# Stepwise mutation of a minibinder against a SLOG family protein

The starting design is a 64-residue minibinder with two helices joined by a loop. Its target is a SLOG family protein from Methylobacteriaceae, on which it has no reliably predicted position. All structures and binding outcomes here are computational estimates, and none has been measured.

Target sequence: MRKPLRVLVCGGRDFNRHVVVYDALTELQDERGPIEVVIAGRHPGEDPNGADYWAESWSFMQRVPFYGFPARWGDINHPDALVRRRSDGTLYDAKAGPRRNQRMIEEGRPTICVALPGGRGTADMVRRARAAGIEVREISGRAALADQEKGETAPAPSTSTTARGRDHAG

Starting design: MKEKARELYRYTLETRQKIFRRVKESYDKDAGDPDLSRPYSEEAQKEMLDQFYRLLEEEEEEEQ

Predicted structure:
Amino acid sequence: MRKPLRVLVCGGRDFNRHVVVYDALTELQDERGPIEVVIAGRHPGEDPNGADYWAESWSFMQRVPFYGFPARWGDINHPDALVRRRSDGTLYDAKAGPRRNQRMIEEGRPTICVALPGGRGTADMVRRARAAGIEVREISGRAALADQEKGETAPAPSTSTTARGRDHAG
Amino acid sequence: MKEKARELYRYTLETRQKIFRRVKESYDKDAGDPDLSRPYSEEAQKEMLDQFYRLLEEEEEEEQ
């Protein structure tokens, strides 16, 4: 009897090697059986790049449901907000991402986490998954670096609402 | 291997991503609800998936 596969995908907002994301999910399915749901961040509005975008696109092409969890970076009035300022002067809630990551654990109930290269938000997701006893499969950063030859990933959050803060600029 | 799985490989990545964006944009627009902080409902997810494949099949017909 196979256990249901509820796969959480995380990774940097600038991770755009879609073949790596697709191969990771396809290999997992080949090894463990059908994936029942893909769980990842949801970015309403703009067409975001990054690991969670490509995980969502894989789910549609493979007829797998997608359980997307947005983060409300611009909701600086949240009672538990940790308000920070970006270099362009805009404000954001530094806890929106971690709060969303915790919701993915509690509400998404993943059975495995596939982590592509990323920054502090990805590290937070991996830490939470491990703390919850969820198996984590980390994908090699060396395979991911070829598409990022110029270190500049112009995904600057020109508005306050679409990206995890400036985890790359760390 | 099912016939449907082979049919997906007939489409280019660009075509699949075009259709995916259309479906996602349609549902995000129709949400109308300011609380986009919720996950898609299970019904919405199934409906979006069905629409994705319908539009993909339409794209195949146009390419012929």

Each step applies several mutations to the template, meaning the best design so far. Residues belong to the binder unless identified as the target's.

## Step 1: glutamine 17 to leucine, proline 39 to arginine, glutamine 45 to arginine

Gln17 lies in helix 1, Pro39 in the loop and Gln45 in helix 2, none with assignable contacts. The variant scores about level with the template, which is kept. Added hydrophobicity and positive charge leave its placement uncertain.

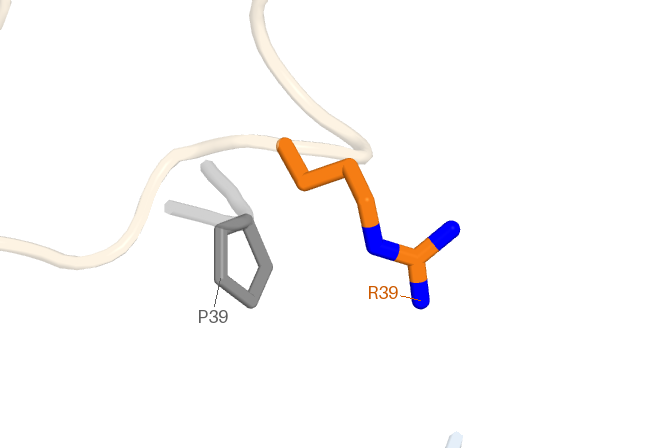
Proline 39 to arginine, with the old side chain gray and the new orange; target residues, blue elsewhere, are too distant to appear. In every panel, a dashed line is a polar contact in that particular model; a bond that most other predictions lack is treated as absent in the text.

## Step 2: tyrosine 40 to phenylalanine, glutamine 45 to aspartate, tyrosine 53 to tryptophan

Loop residue Tyr40 loses its hydroxyl, while helix 2 gains an acid and a larger ring. The original partners are unknown. Predicted binding is essentially unchanged, no dependable pose emerges, and the template stays.

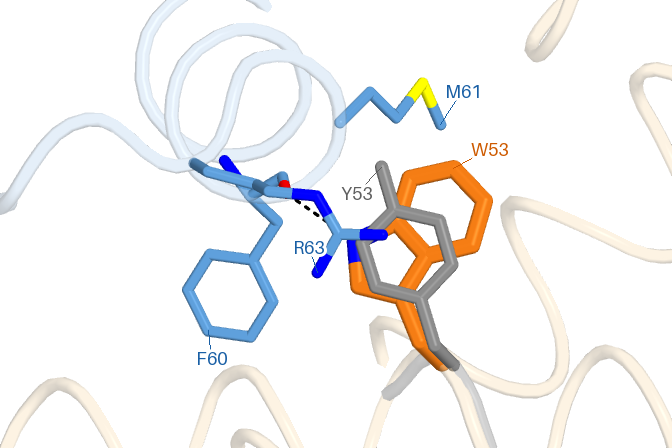
Tyrosine 53 to tryptophan, with target Phe60, Met61 and Arg63.

## Step 3: arginine 21 to histidine, lysine 24 to threonine, arginine 38 to glutamine

Long basic side chains with undetermined contacts are removed from helix 1 and the loop. The variant scores below the template and is dropped. Lost positive charge may matter, but no trustworthy pose shows how.

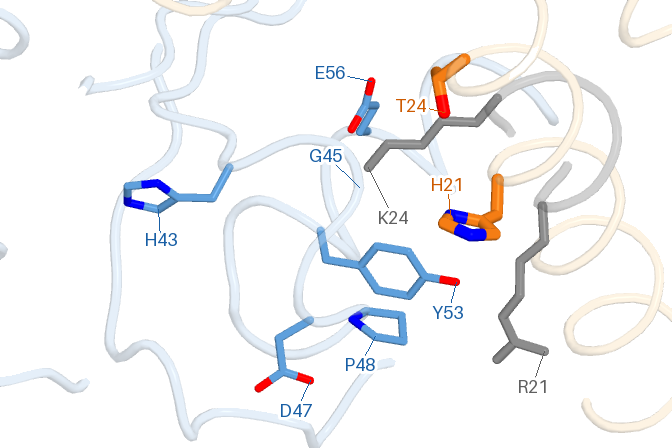
Arginine 21 to histidine and lysine 24 to threonine, with target residues including Asp47, Tyr53 and Glu56.

## Step 4: phenylalanine 20 to tyrosine, aspartate 35 to threonine, tyrosine 40 to glutamine

Phe20 in helix 1 gains a hydroxyl, and the loop loses a charge and a ring, all without established partners. The combination is expected to reduce affinity and is discarded. With neither design securely placed, the cause stays open.

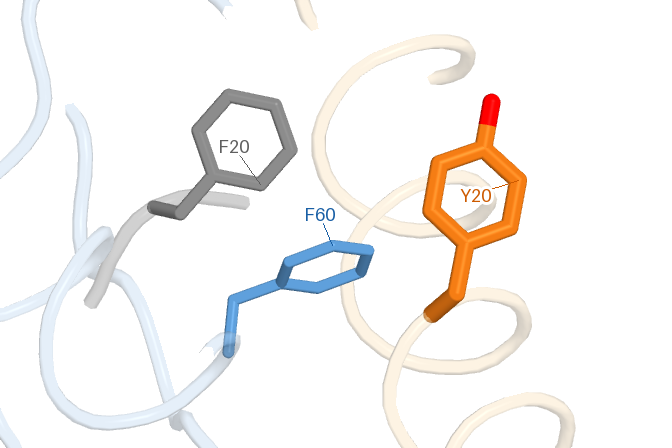
Phenylalanine 20 to tyrosine, with target Phe60.

## Step 5: leucine 36 to alanine, proline 39 to glutamate, tyrosine 53 to leucine

Leu36 and Pro39 sit in the loop and Tyr53 in helix 2, their contacts undefined. This variant underperforms in silico and is set aside. Smaller side chains at 36 and 53 may offer less packing surface, though the pose remains unresolved.

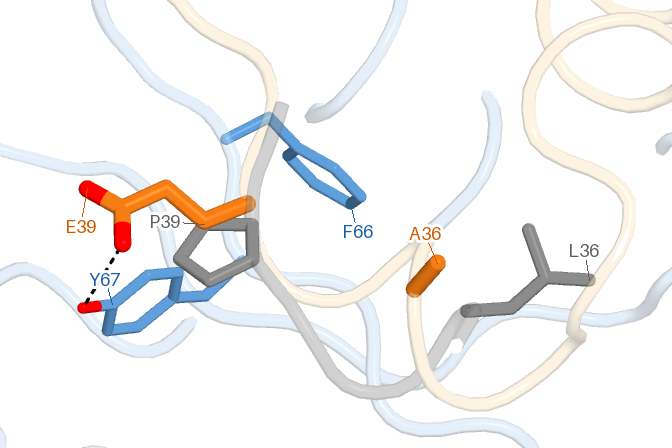
Proline 39 to glutamate and leucine 36 to alanine, with target Phe66 and Tyr67.

## Step 6: leucine 36 to lysine, proline 39 to phenylalanine, leucine 49 to arginine

Neither these loop residues nor Leu49 in helix 2 have known partners. The variant scores much like the template and is not adopted. It can be placed, however: Arg49 rests against target Phe60, while Lys36 and Phe39 make no lasting contact. That packing apparently brings no net benefit in this combination.

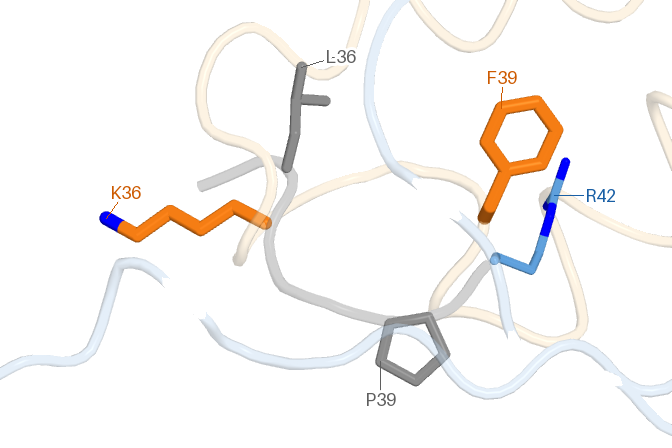
Proline 39 to phenylalanine and leucine 36 to lysine, with target Arg42.

## Step 7: glutamine 17 to asparagine, phenylalanine 20 to proline, tyrosine 53 to phenylalanine

Both helices change, at positions whose contacts cannot be assigned. The mutations are predicted to weaken binding and are not kept. No clear pose results, but proline lacks a backbone amide hydrogen and may disrupt helix 1.

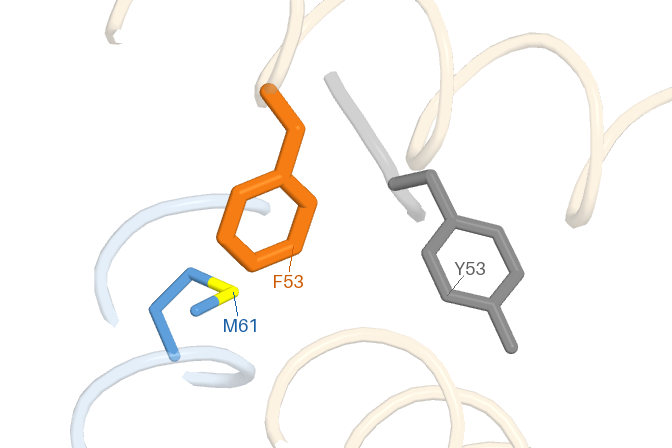
Tyrosine 53 to phenylalanine, with target Met61.

## Step 8: glutamine 17 to valine, phenylalanine 20 to serine, proline 39 to methionine

Helix 1 loses an amide and an aromatic ring, and the loop a proline, none with defined partners. The result scores below the template, which stands. Placement is still uncertain, although valine and serine may suit the helix poorly.

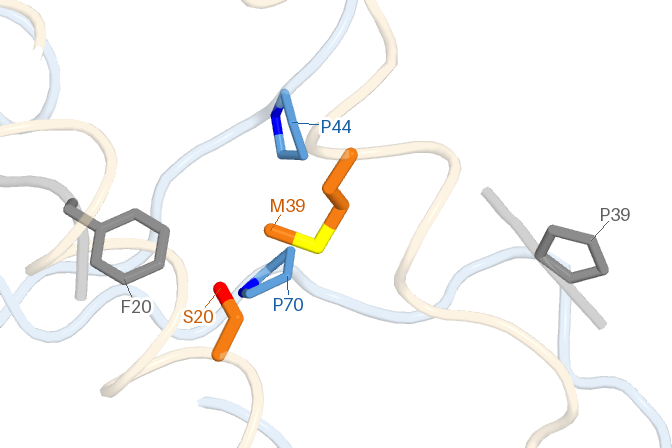
Proline 39 to methionine and phenylalanine 20 to serine, with target Pro44 and Pro70.

## Step 9: proline 39 to methionine, methionine 48 to alanine, phenylalanine 52 to tyrosine

The same loop mutation accompanies changes that make helix 2 less hydrophobic, again with prior contacts unknown. Affinity is expected to fall, so the template is retained. There is no reliable interface to explain the loss.

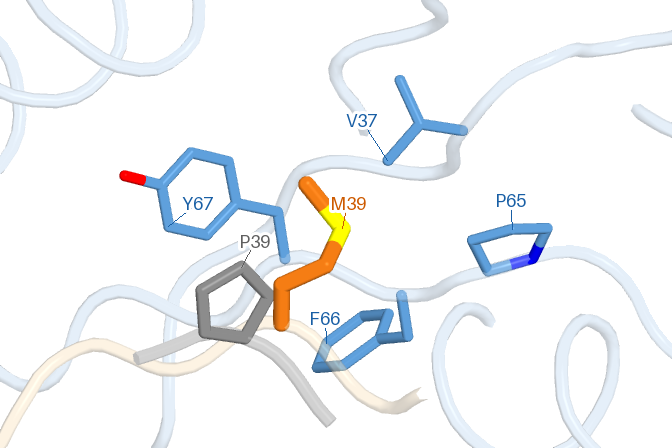
Proline 39 to methionine, with target Val37, Pro65, Phe66 and Tyr67.

## Step 10: leucine 13 to alanine, arginine 16 to tyrosine, valine 23 to proline, aspartate 35 to asparagine

Asp35 is in the loop and the others in helix 1, all with unresolved contacts. The variant underperforms in silico and is dropped. It also lacks a settled pose, and Pro23 may distort the helix.

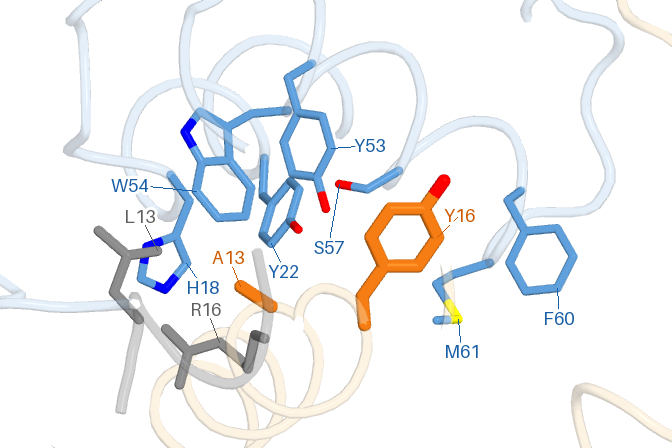
Arginine 16 to tyrosine and leucine 13 to alanine, with target residues including Tyr22, Trp54 and Met61.

## Step 11: leucine 13 to glycine, valine 23 to leucine, lysine 24 to glutamate

These helix 1 residues have no identified partners. Replacing them is predicted to weaken binding, and the template stays. Glycine's flexibility or the charge reversal could be responsible, but the complex is too uncertain to tell.

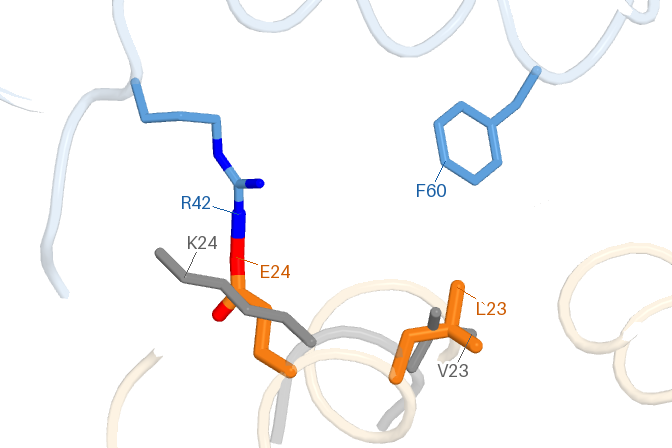
Lysine 24 to glutamate and valine 23 to leucine, with target Arg42 and Phe60.

## Step 12: arginine 21 to leucine, serine 37 to tryptophan, proline 39 to methionine, methionine 48 to isoleucine

Hydrophobic replacements enter both helices and the loop, at sites of unknown contact. The variant scores below the template and is discarded. It finds no convincing pose, suggesting that extra hydrophobic surface is insufficient by itself.

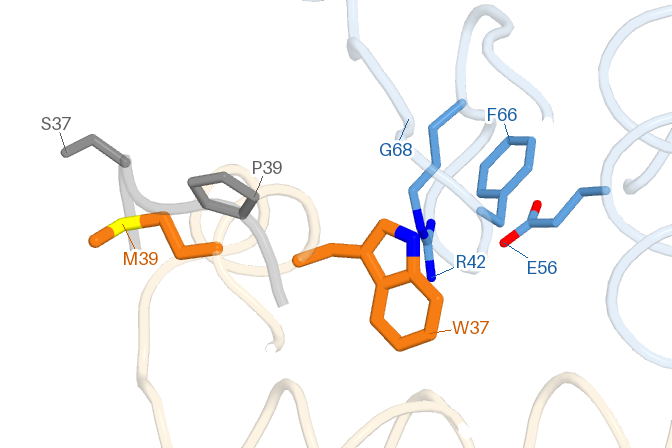
Serine 37 to tryptophan and proline 39 to methionine, with target Arg42, Glu56, Phe66 and Gly68.

## Step 13: methionine 1 to phenylalanine, serine 37 to aspartate, leucine 49 to methionine

Met1 is at the N terminus, Ser37 in the loop and Leu49 in helix 2, none with assignable contacts. The variant scores far above the template and replaces it.

The binder now has a defined pose. Asp37 lies against target Arg72 and forms a salt bridge with target Arg103, to which its backbone also hydrogen-bonds. Met49 nestles against target Phe60 and Arg63, while Phe1 has no persistent partner. An acid beside arginines and a flexible nonpolar chain against a ring plausibly anchor separate parts of the binder, although no mutation is tested alone.

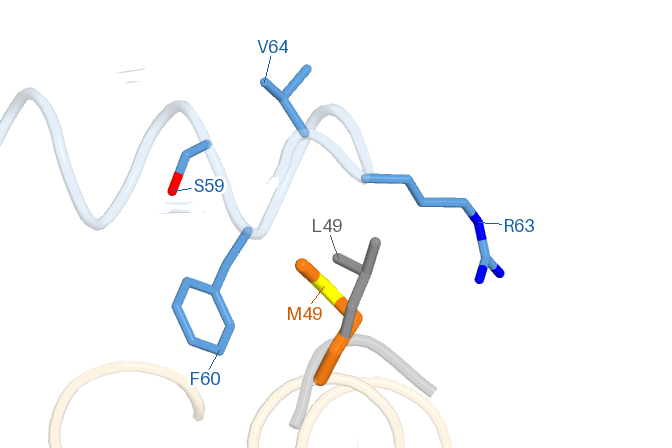
Leucine 49 to methionine, with target Ser59, Phe60, Arg63 and Val64.

## Step 14: glutamine 17 to leucine, lysine 24 to arginine, proline 39 to arginine

In helix 1, Gln17 hydrogen-bonds to target His18 and Tyr22 and touches target Trp54 and Met61. Lys24 forms a salt bridge with target Glu56, hydrogen-bonds to the target's His43 backbone and lies against target Gly45, Tyr53 and Glu56. In the loop, Pro39 contacts target Tyr67 and Phe69. Together the mutations are expected to enhance affinity, and the variant becomes the template.

The pose shifts. Leu17 gives up the hydrogen bonds but stays against target Trp54 and Met61, whose nonpolar surfaces probably suit it. Arg24 keeps the salt bridge and meets target Tyr53 and Arg42, despite the latter's like charge. Arg39 only grazes target Pro44. Elsewhere, Tyr40 gains contact with target Pro44 and Pro70, and Glu42 with target Tyr67, while Asp37 loses its packing against target Arg72 and its backbone hydrogen bond. The gain may reflect this overall reseating. Leu17 and Arg39 bring no gain in step 1, so any benefit from them seems to depend on context.

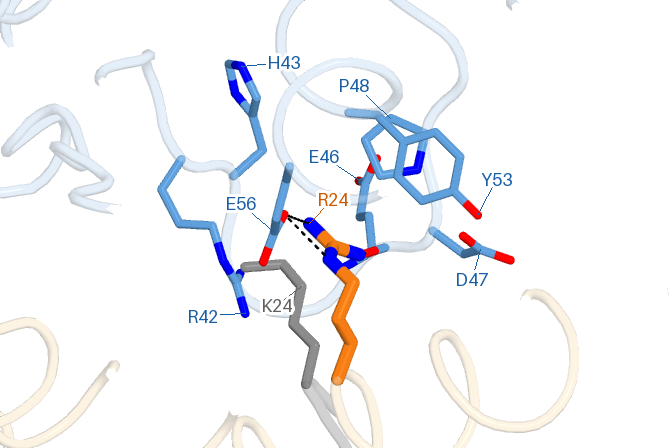
Lysine 24 to arginine, with target residues including Arg42, Tyr53 and Glu56.

## Step 15: arginine 10 to methionine, leucine 13 to phenylalanine, phenylalanine 20 to valine

Along helix 1, Arg10 has no stable partner, Leu13 touches target Tyr22 and Met61, and Phe20 spans target Tyr53, Glu56, Ser57, Phe60 and Met61. The variant underperforms severely in silico and is rejected.

Met10 remains unengaged, and Phe13 adds target His18 to the existing contacts. Val20, however, reaches only target Phe60, and binder Phe52 loses target Met61. The likeliest explanation is that valine is too short to fill the space the ring occupies.

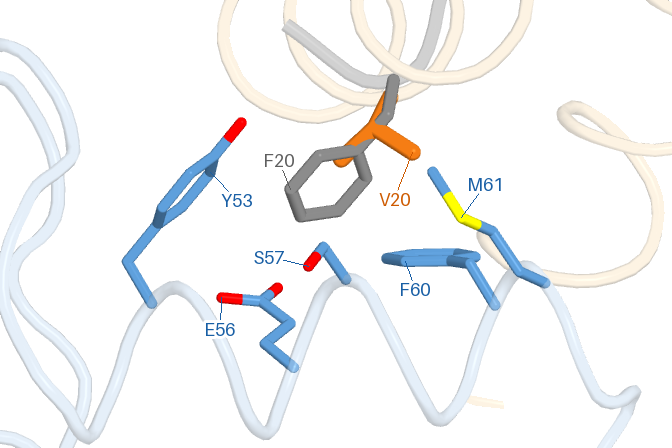
Phenylalanine 20 to valine, with target Tyr53, Glu56, Ser57, Phe60 and Met61.

## Step 16: phenylalanine 20 to leucine, arginine 24 to glutamate, aspartate 28 to asparagine, glutamine 45 to glutamate

Phe20 covers the target helix, and Arg24 pairs with target Glu56. Further along helix 1, Asp28 forms a salt bridge with target Arg42 and a hydrogen bond to the target's Gly45 backbone. Gln45 in helix 2 touches target Tyr67 and bonds to the target's Gly68 backbone. The mutations are predicted to weaken binding greatly, and the template stands.

The binder can no longer be placed reliably. Both salt bridges are presumably lost, and Glu24 may repel target Glu56, but these effects cannot be separated from the other changes.

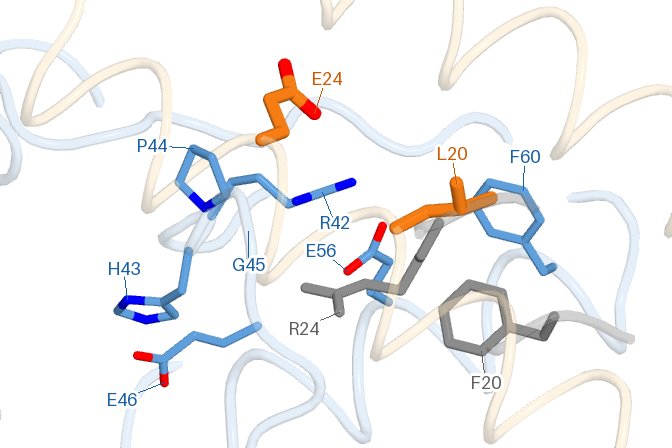
Phenylalanine 20 to leucine and arginine 24 to glutamate, with target residues including Arg42, Glu56 and Phe60.

## Step 17: leucine 8 to lysine, glutamine 45 to asparagine, methionine 48 to proline, tyrosine 53 to phenylalanine

Leu8 in helix 1 makes no consistent contact. In helix 2, Gln45 engages target Tyr67 and Gly68, and Met48 touches target Phe60. Tyr53 leans on target Arg63 and hydrogen-bonds to the backbone of target Phe60, Met61 and Arg63. The variant outperforms the template in silico, and all four mutations are carried forward.

Lys8 stays unengaged. Asn45 contacts target Phe66 and bonds to its backbone, Pro48 retains target Phe60, and Phe53 lies against target Phe60, Met61 and Arg63. Tyr40 trades contact with target Pro70 for packing and a backbone-to-backbone hydrogen bond with target Gly68, and Glu42 gains a salt bridge with target Arg6. Shorter side chains may let helix 2 and the adjoining loop settle more favorably. Phe53 also appears in the unfavorable step 7, but alongside Pro20 and on a different template.

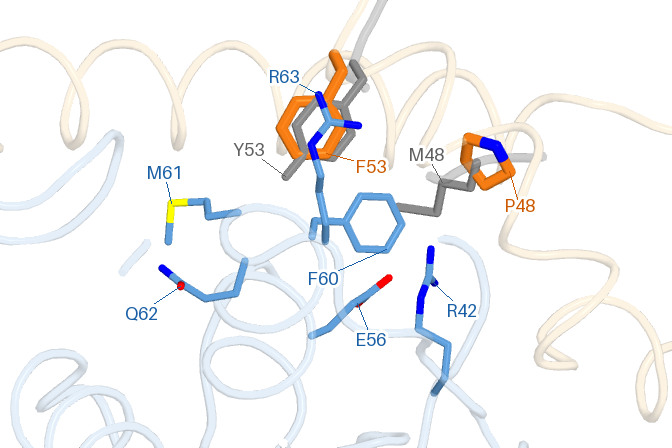
Tyrosine 53 to phenylalanine and methionine 48 to proline, with target residues including Phe60, Met61 and Arg63.

## Step 18: arginine 6 to tryptophan, phenylalanine 20 to leucine, arginine 24 to histidine, glutamate 42 to valine

In helix 1, binder Arg6 has no regular partner, Phe20 rests on the target helix, and Arg24 bonds to target Glu56 and the target's Glu46 backbone. Glu42 in helix 2 pairs with target Arg6 and touches target Val37 and Tyr67. The variant scores far below the template and is discarded. Its pose becomes indeterminate, plausibly because salt bridges and aromatic packing are removed together.

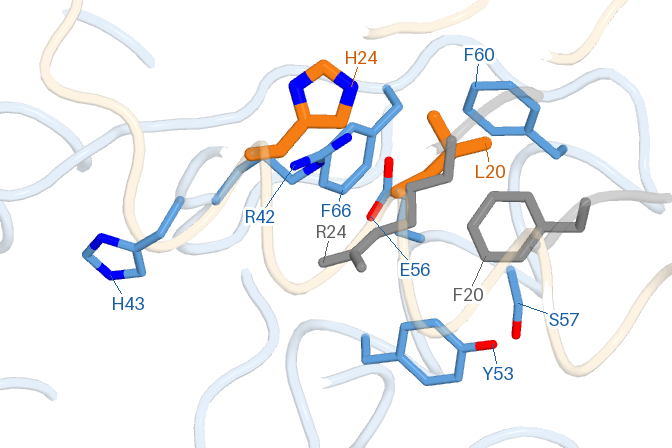
Arginine 24 to histidine and phenylalanine 20 to leucine, with target residues including Tyr53, Glu56 and Phe60.

## Step 19: alanine 5 to proline, leucine 36 to alanine, asparagine 45 to arginine

Ala5 in helix 1 has no sustained contact, loop residue Leu36 touches target Pro44, Pro70 and Arg72, and Asn45 in helix 2 bonds to the target's Phe66 backbone. The mutations are expected to reduce affinity sharply and are not kept. No credible pose remains. Lost loop packing, crowding by Arg45 or a helix disturbed by Pro5 could each contribute.

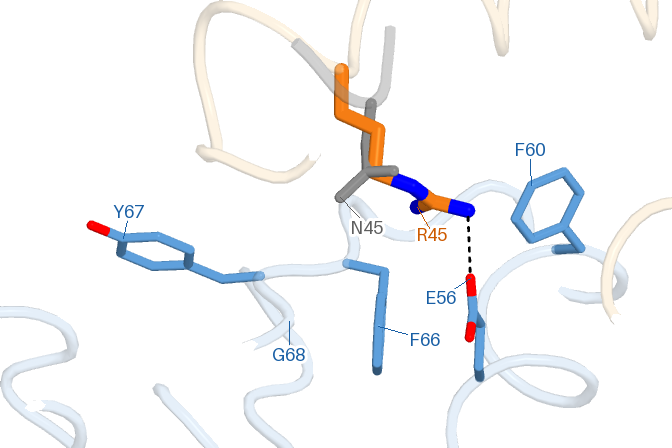
Asparagine 45 to arginine, with target residues including Phe66, Tyr67 and Gly68.

## The resulting design

The best design combines the mutations of steps 13, 14 and 17. It scores far above the starting design, and its interface is predicted with confidence.

Final design: FKEKAREKYRYTLETRLKIFRRVRESYDKDAGDPDLDRRYSEEANKEPMDQFFRLLEEEEEEEQ

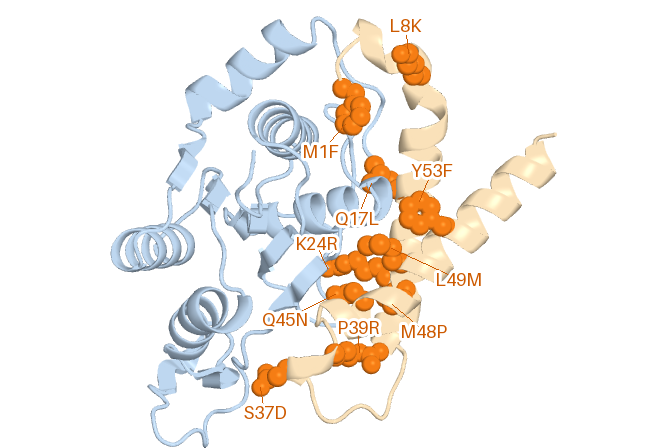
The final complex, with the target pale blue, the binder pale orange and side chains that differ from the start as orange spheres.

## What the predictions favor

The predictions favor a nonpolar core against the target helix bearing Trp54, Phe60 and Met61. Binder Leu13, Leu17 and Phe20 supply it from helix 1, and Pro48, Met49, Phe52 and Phe53 from helix 2. Phenylalanine appears especially suited to position 20: every variant replacing it scores lower, though always with other mutations present.

Around this core they favor complementary charges: Arg24 for target Glu56, Asp28 for target Arg42, Asp37 for target Arg72 and Arg103, and Glu42 for target Arg6. Bulky Leu36 and Tyr40 cover the target loop at Pro44, while the short amide of Asn45 and the backbone of Tyr40 hydrogen-bond to a target strand.

With the caveat that no mutation is isolated, the predictions argue against shrinking positions 20 or 36, removing or reversing the paired charges, and adding hydrophobic bulk indiscriminately. They also disfavor proline in helix 1, although it is accommodated at position 48 in helix 2.